# Side-chain swaps in a minibinder against a Flavobacteriales polyketide cyclase

The target was a polyketide cyclase from Flavobacteriales, possibly a single domain of it.

Target sequence: MMLKIISDKISIRSNALDCLEYLSNLNNYKNLFPLEKINNWESSTEHCKFSIQNTYTLDIKKQGLESNSIYLVSAEKSPFRFKIKVEIHEKDSLNCIAQITCDANVNPILKVLVGKPLNELFNYMANNIEKAILLE

Starting binder: NEEEEEEKRERREEAKEVLKAAKEVLKELKKKENSPEIKKLIEMLEELIEEFAEAIMDGDDEKIVSLLFEFFFFFLMINALMNQ

The two are predicted to dock like this:
Amino acid sequence: MMLKIISDKISIRSNALDCLEYLSNLNNYKNLFPLEKINNWESSTEHCKFSIQNTYTLDIKKQGLESNSIYLVSAEKSPFRFKIKVEIHEKDSLNCIAQITCDANVNPILKVLVGKPLNELFNYMANNIEKAILLE
Amino acid sequence: NEEEEEEKRERREEAKEVLKAAKEVLKELKKKENSPEIKKLIEMLEELIEEFAEAIMDGDDEKIVSLLFEFFFFFLMINALMNQ
């Protein structure tokens, strides 16, 4: 059964185009994740791969772009199949609203265990995005 | 300020719910232990639960977020392995 996990809407203090450009380059995701638990980072504009606790590997590639959306999918080395859609919508000239949708084959019992962590991770990444863009 | 304290309180309450659910998953995983791979996953989950409980008790919000990152992908991996 394919489970859809939808994050809360998250406000980012960055204009939508800058946010989309930043998130469209998978090299930038290293700057957004909580790095203390991540090892063996490898990336390009179209791909990123990393290990968590030196135990399992996540392998993610860009599947496509639309005007307001970035599509990511699991690649060869990921232990399971997933699809991620990152939507970015303009709020005003200095702010945007973001939302992540994750589609994965997940038992419904586990929905609570993945949904709340996804929201907290996305909030963390949103804060890092605005800091990273300001420094450039 | 009041908004920042409310956000921290909500995060800690949500984290407690995740911790409770993780303990339930651990219990179910132990009932189905039938391989060295699953035994290793049980040990990893026990360690994560202990670290997460400590982070919640200490009010360490950055560590709570880091461990939630691990829980997100770890539970997706457990789900994939349990459906083999």
């Amino acid at each position: 059964m394919m489970l859809k996990i939808i994050s809360d809407k998250i406000s980012i203090r960055s204009n939508a185009l800058d946010c989309l450009e930043y998130l469209s380059n998978l090299n930038n995701y290293k700057n957004l994740f909580p790095l203390e638990k991540i090892n063996n980072w490898e990336s390009s504009t179209e791909h990123c791969k990393f290990s968590i606790q030196n135990t399992y590997t996540l392998d993610i590639k860009k599947q496509g772009l639309e005007s307001n959306s970035i599509y990511l999918v699991s690649a060869e080395k990921s232990p399971f199949r997933f699809k991620i859609k990152v939507e970015i919508h303009e709020k005003d000239s200095l702010n945007c609203i973001a939302q992540i949708t994750c589609d994965a084959n997940v038992n419904p019992i586990l929905k609570v265990l993945v949904g709340k962590p996804l929201n907290e991770l996305f909030n963390y990444m949103a804060n890092n995005i605005e800091k990273a863009i300001l420094l450039e | 300020n009041e908004e920042e304290e409310e956000e921290k309180r909500e995060r800690r309450e949500e984290a407690k719910e995740v911790l409770k659910a993780a303990k339930e998953v651990l219990k179910e995983l132990k009932k189905k232990e039938n391989s060295p791979e699953i035994k290793k996953l049980i040990e990893m989950l026990e360690e994560l639960i202990e670290e997460f409980a400590e982070a919640i008790m200490d009010g360490d919000d950055e560590k709570i977020v880091s461990l939630l990152f691990e829980f997100f992908f770890f539970f997706l991996m457990i789900n994939a392995l349990m459906n083999q």

All structures and effects on binding described here are a model's predictions, plausible but not measured.

## 1. Design A80L

With A80L, predicted affinity decreased. The binder's Ala80, in helix 3, had only grazed target Pro79 and Phe80, and with leucine there the complex could not be modelled reliably. The larger side chain may have lacked room.

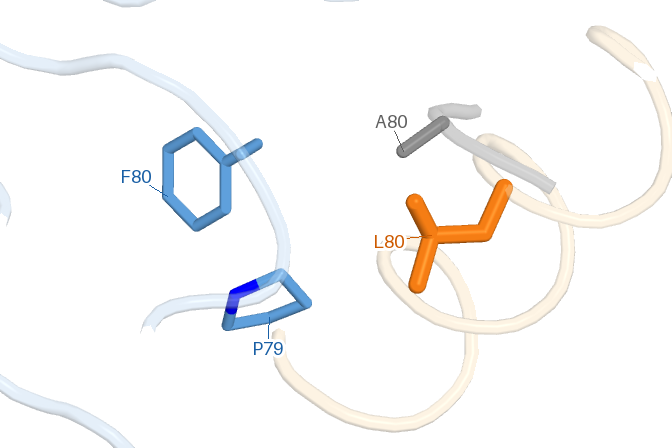
A80L near target Pro79 and Phe80, with the old side chain gray, the new one orange and target residues blue. Here and below, any dashes link polar atoms that lie close in one sampled model; only those that persist from model to model count as bonds in the text.

## 2. Design V18F, F72E

Combining V18F and F72E weakened the modelled interaction. Binder Val18, in helix 1, had rested against target Lys116 and Pro117, and Phe72, in helix 3, against Val114 and Leu118. No dependable pose emerged. Burying a charge among hydrophobic residues is costly, although the added bulk at position 18 could also have been responsible.

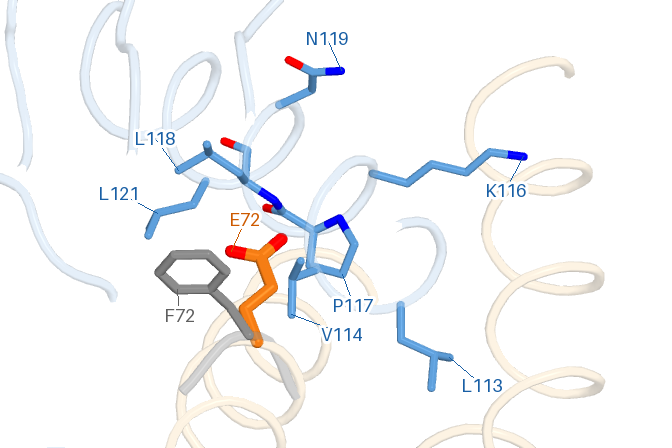
F72E near target Val114 and Leu118, with the variant superposed on the parent's pose.

## 3. Design F72W, A80L

Predicted affinity fell with F72W and A80L, and the binder's placement was uncertain. Tryptophan offered a larger ring where Phe72 had met target Val114 and Leu118. Because A80L was unfavorable alone, the tryptophan could not be judged separately.

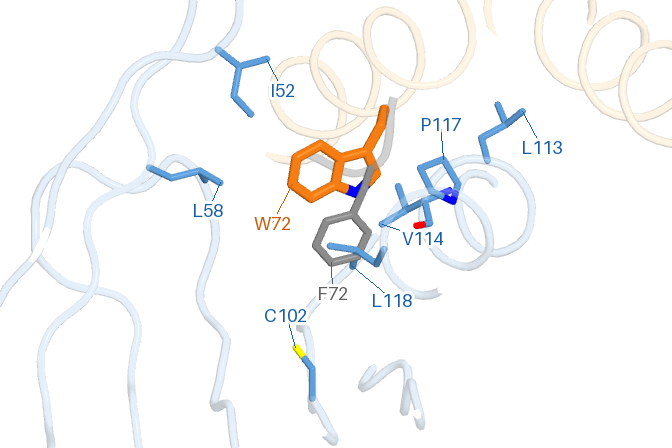
F72W near target Val114, Pro117 and Leu118.

## 4. Design F74V, M77F

F74V with M77F left predicted affinity about the same. Binder Phe74 had packed against target Tyr56 and shared a backbone hydrogen bond with it, whereas valine made no consistent contact. Phe77 retained methionine's contacts with Tyr56 and Pro79, but not Phe80. The ring at position 74 appeared dispensable in this pairing, and neither swap was kept.

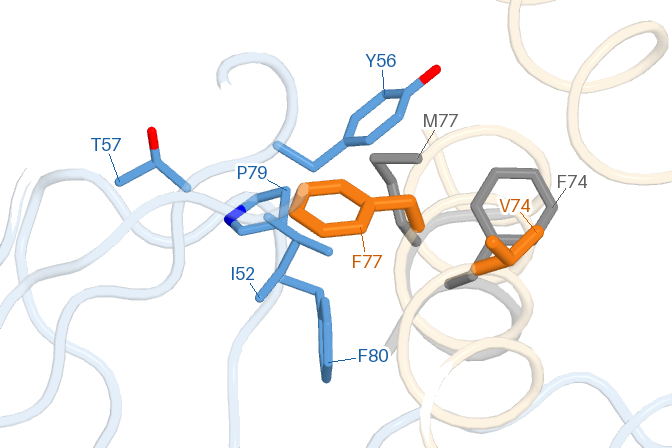
M77F and F74V near target Tyr56, Pro79 and Phe80.

## 5. Design M82L

The modelled interaction was essentially unchanged by M82L, which was not retained. Met82, late in helix 3, had no stable partner, while leucine reached target Asn107. The binder shifted, gaining packing through Phe69, Phe72 and Phe73 but losing contacts including the salt bridge from its Arg11 to target Glu120. These changes may have cancelled out.

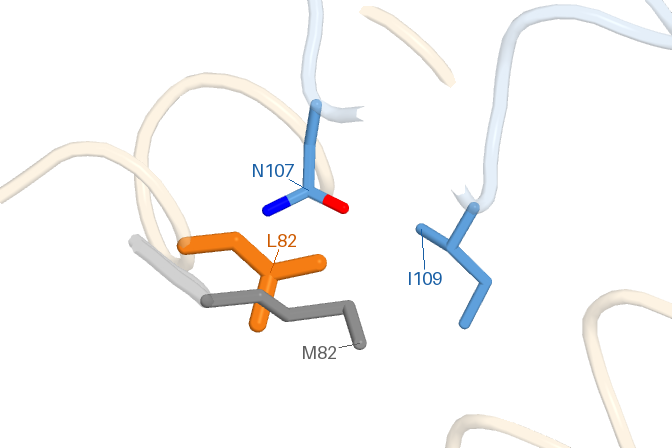
M82L near target Asn107 and Ile109.

## 6. Design E17T, E70Q

E17T and E70Q together decreased predicted affinity. Binder Glu17 had formed a salt bridge with target Lys116. Glu70 had formed another with Lys37, along with hydrogen bonds to Gln53 and Tyr56. Neutral replacements could sustain neither charge pair, which may explain why no reliable pose was found.

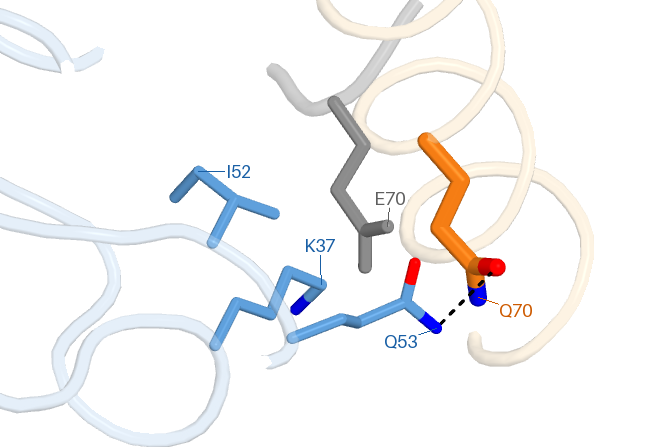
E70Q near target Lys37, Ile52 and Gln53.

## 7. Design L68Y

L68Y made little difference to predicted affinity and was set aside. Binder Leu68, in helix 3, had lain against target Pro117 and Glu120, and tyrosine kept only Glu120. New packing by binder Ile78 and Met82 on target Leu110 and Ile109 came with losses elsewhere.

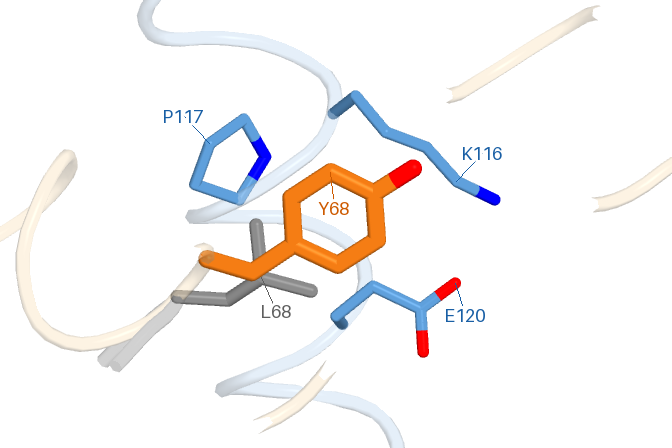
L68Y near target Lys116, Pro117 and Glu120.

## 8. Design L76I, M77R

With L76I and M77R, the modelled interaction held level, and the parent sequence stayed. Binder position 76 kept target Phe80 and exchanged Val114 for Pro79. Arg77 retained only Tyr56 among methionine's partners, suggesting that this position could accommodate a long charged side chain.

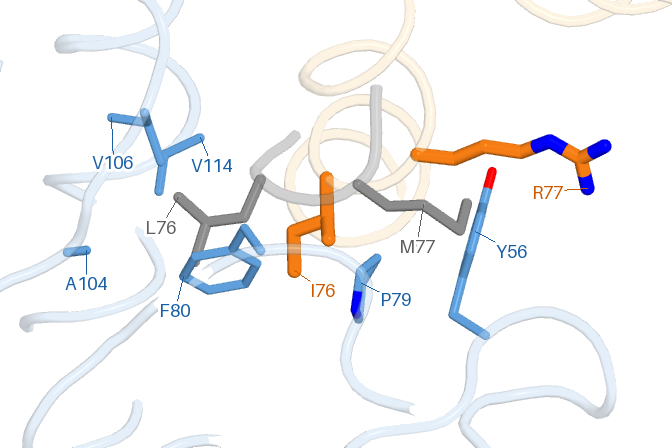
L76I and M77R near target Tyr56, Pro79 and Phe80.

## 9. Design N79W

The modelled interaction got weaker with N79W. Binder Asn79 had hydrogen-bonded to the backbone of target Asn105 and Asn107 and packed against Val106 and Leu110. The variant had no trustworthy pose, perhaps because a bulky indole could not fit there or reproduce those bonds.

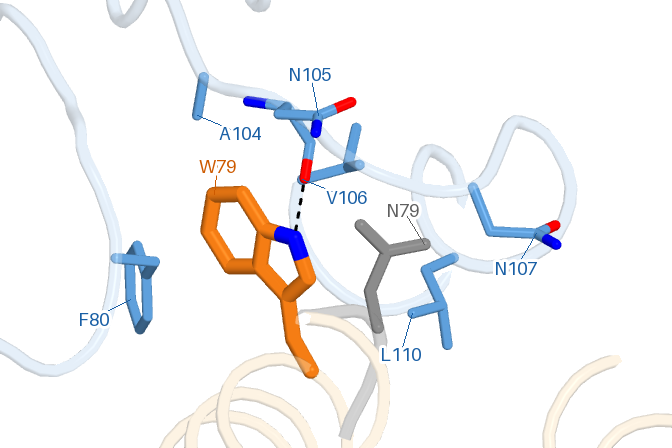
N79W near target Asn105, Val106, Asn107 and Leu110.

## 10. Design F69V

F69V greatly increased predicted affinity, and this design became the parent sequence. Binder Phe69, in helix 3, had reached target Phe33, Pro34, Ile38, Phe50, Ile52 and Leu121, while valine touched only Glu120 and Leu121. The binder moved, bringing its Phe71 and Phe72 onto target Pro117 and its Val25 onto Ile109. An unfavorable approach of binder Glu14 to target Glu120 also disappeared. The large ring, despite its extensive packing, had probably kept the helix from seating well.

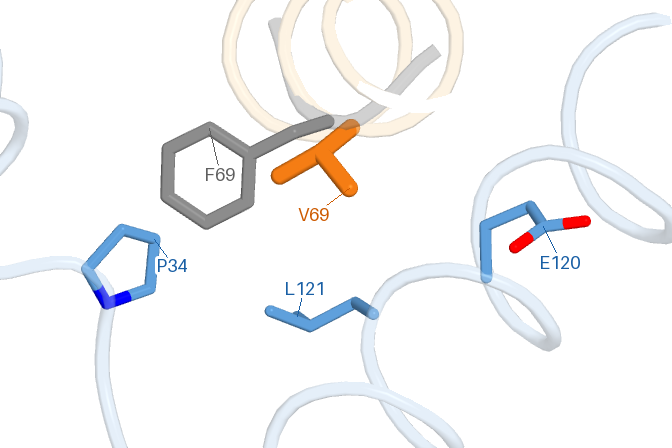
F69V near target Pro34, Glu120 and Leu121, with the earlier binder superposed on the variant's pose.

## 11. Design L68I, E70K

Predicted affinity dropped sharply with L68I and E70K, and no credible pose remained. Binder Leu68 had packed against target Glu120, and Glu70 had paired with Lys37. Replacing that attraction with two positive charges was the likelier cause, though the branched isoleucine was not tested alone.

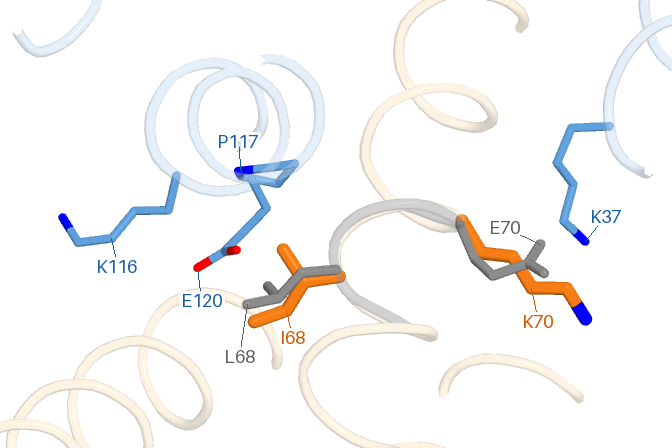
L68I and E70K near target Lys37 and Glu120, with the variant superposed on the parent's pose.

## 12. Design F71V, N83Y

F71V with N83Y strengthened the modelled interaction, and both entered the parent sequence. Binder Val71 kept phenylalanine's contact with target Pro117 and added Leu113. At the end of helix 3, Asn83 had touched target Phe80, whereas tyrosine lay against Asn107, Ile109 and Leu110. Binder Phe72 and Phe75 now met target Phe80. Either closer seating or the new aromatic contact could have produced the gain.

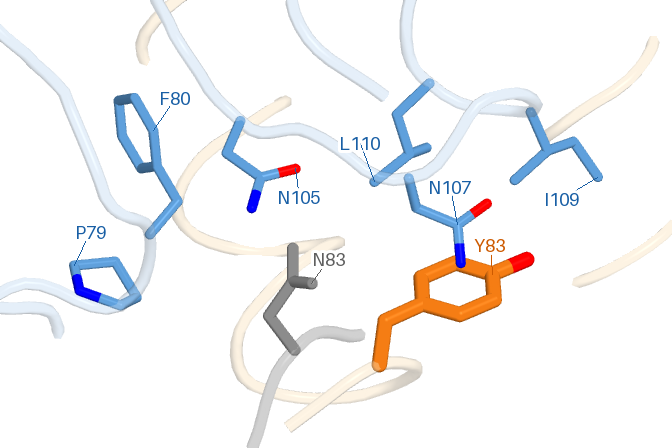
N83Y near target Phe80, Asn107, Ile109 and Leu110.

## 13. Design E14A, L76I

Predicted affinity rose again with E14A and L76I, which were carried forward. In helix 1, Ala14 still touched target Lys116 but gave up glutamate's salt bridge, while binder Arg11 regained its bridge to Glu120. Ile76 kept target Phe80 and added Ile52, and binder Met44 and Met77 reached Gln53. Better packing may have contributed, but L76I had brought no gain alongside M77R in design 8, and neither swap was isolated.

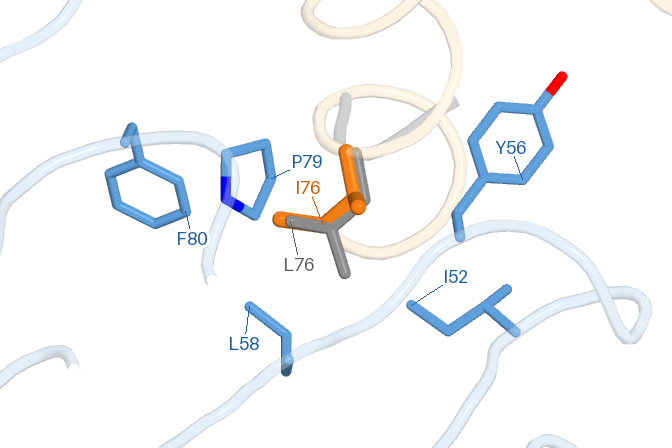
L76I near target Ile52, Tyr56 and Phe80.

## 14. Design V25A

V25A alone made the modelled interaction much weaker. Binder Val25, in helix 1, had packed against target Leu113, and with alanine the binder could not be placed with confidence. The lost methyl groups may have been needed to cover that leucine or to support the binder's own fold.

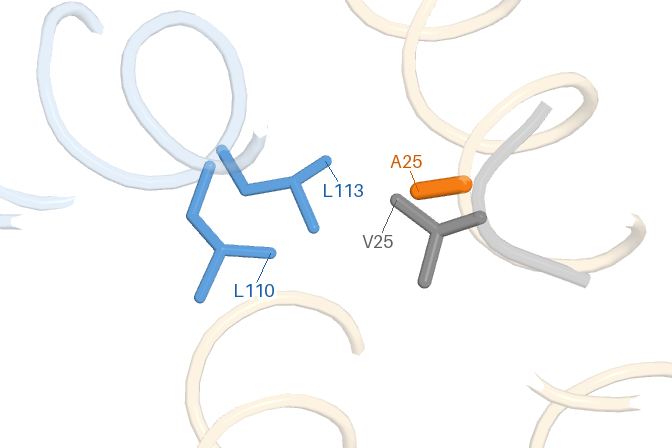
V25A near target Leu110 and Leu113, with the variant superposed on the parent's pose.

## 15. Design N79Q, M82L

N79Q and M82L barely altered predicted affinity and were not adopted. Binder position 79 traded target Leu110 for Pro79 and Phe80, and neither residue at position 82 made a lasting contact. Glutamine, slimmer and more flexible than tryptophan, seemed to be accommodated.

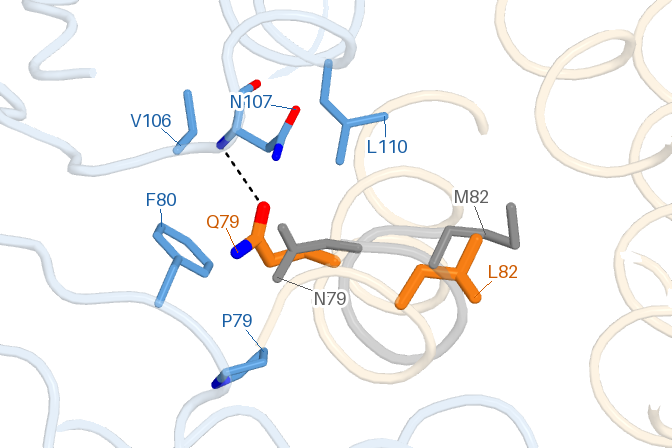
N79Q and M82L near target Pro79, Phe80 and Leu110.

## 16. Design L68Y

On this parent sequence, L68Y decreased predicted affinity. Like leucine, tyrosine touched target Lys116, Pro117 and Glu120. Some contacts formed elsewhere, but binder Arg11 and Val65 lost Glu120, and Ala14 lost Lys116. Since the swap was neutral in design 7, the repositioned binder may have left less room for a ring.

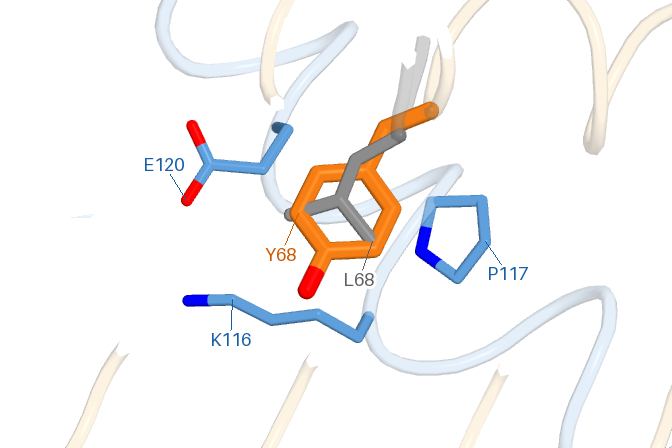
L68Y near target Lys116, Pro117 and Glu120.

## 17. Design F73V, M77K

A large decrease in predicted affinity followed F73V and M77K. Binder Phe73 had spanned target Pro34, Lys37 and Ile52, whereas valine met Ile52 and Tyr56. Lys77 kept Tyr56 but lost methionine's contacts with Ile52 and Gln53. The binder shifted, and its Arg11 parted from target Glu120. Arginine had been tolerated at position 77, which pointed to the missing ring, although that was in an earlier pose.

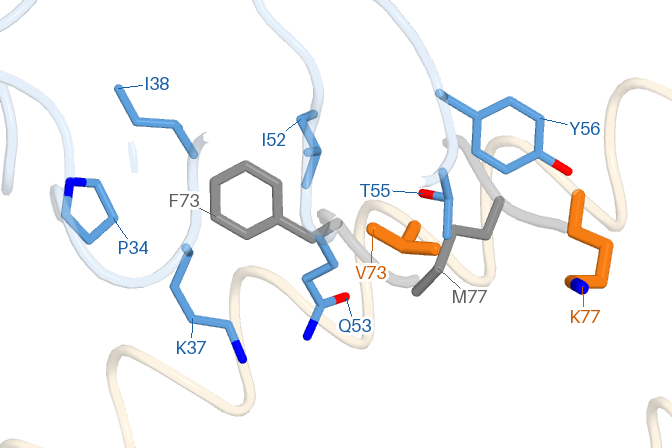
F73V and M77K near target Pro34, Lys37, Ile52 and Tyr56.

## What the predictions favor

Design 13 was the best overall, carrying E14A, F69V, F71V, L76I and N83Y. Its interface was modelled with confidence, and its predicted affinity was far above that of the starting binder.

Final binder: NEEEEEEKRERREAAKEVLKAAKEVLKELKKKENSPEIKKLIEMLEELIEEFAEAIMDGDDEKIVSLLVEVFFFFIMINALMYQ

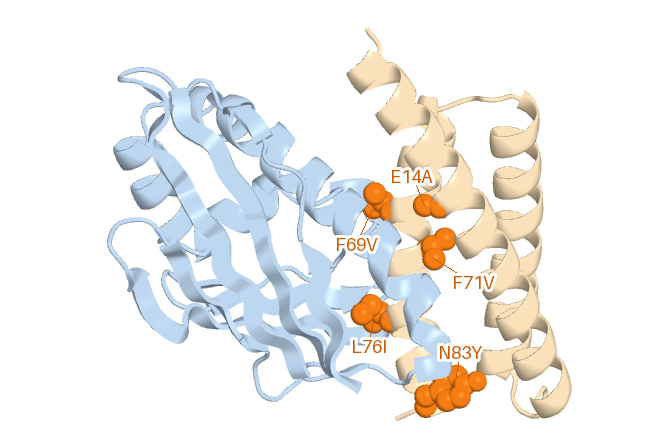
The final complex, with the target pale blue, the binder pale orange and side chains that differ from the start as orange spheres.

The predictions favored a largely hydrophobic helix 3 with carefully sized side chains. Valine in place of phenylalanine at binder position 69, beside target Glu120 and Leu121, gave the clearest gain. Phe72 and Phe75 covered target Phe80 and the helical surface from Leu110 to Leu121, while Phe73 and Ile76 met Ile52. Val71 on target Leu113 and Pro117, and Tyr83 on Asn107 and Leu110, were favored as a pair.

Around this core, the models preferred valine at binder position 25 against target Leu113, leucine at 68 against Lys116, Pro117 and Glu120, and an acid at 70 opposite Lys37. Binder Arg11 supplied a further salt bridge to target Glu120.

The predictions argued against added bulk at binder positions 68 (in the final pose) and 80, tryptophan at 79, and alanine at 25. Less certainly, because the swaps came in pairs, they also argued against removing the acid at 70 or replacing the phenylalanines at 72 and 73.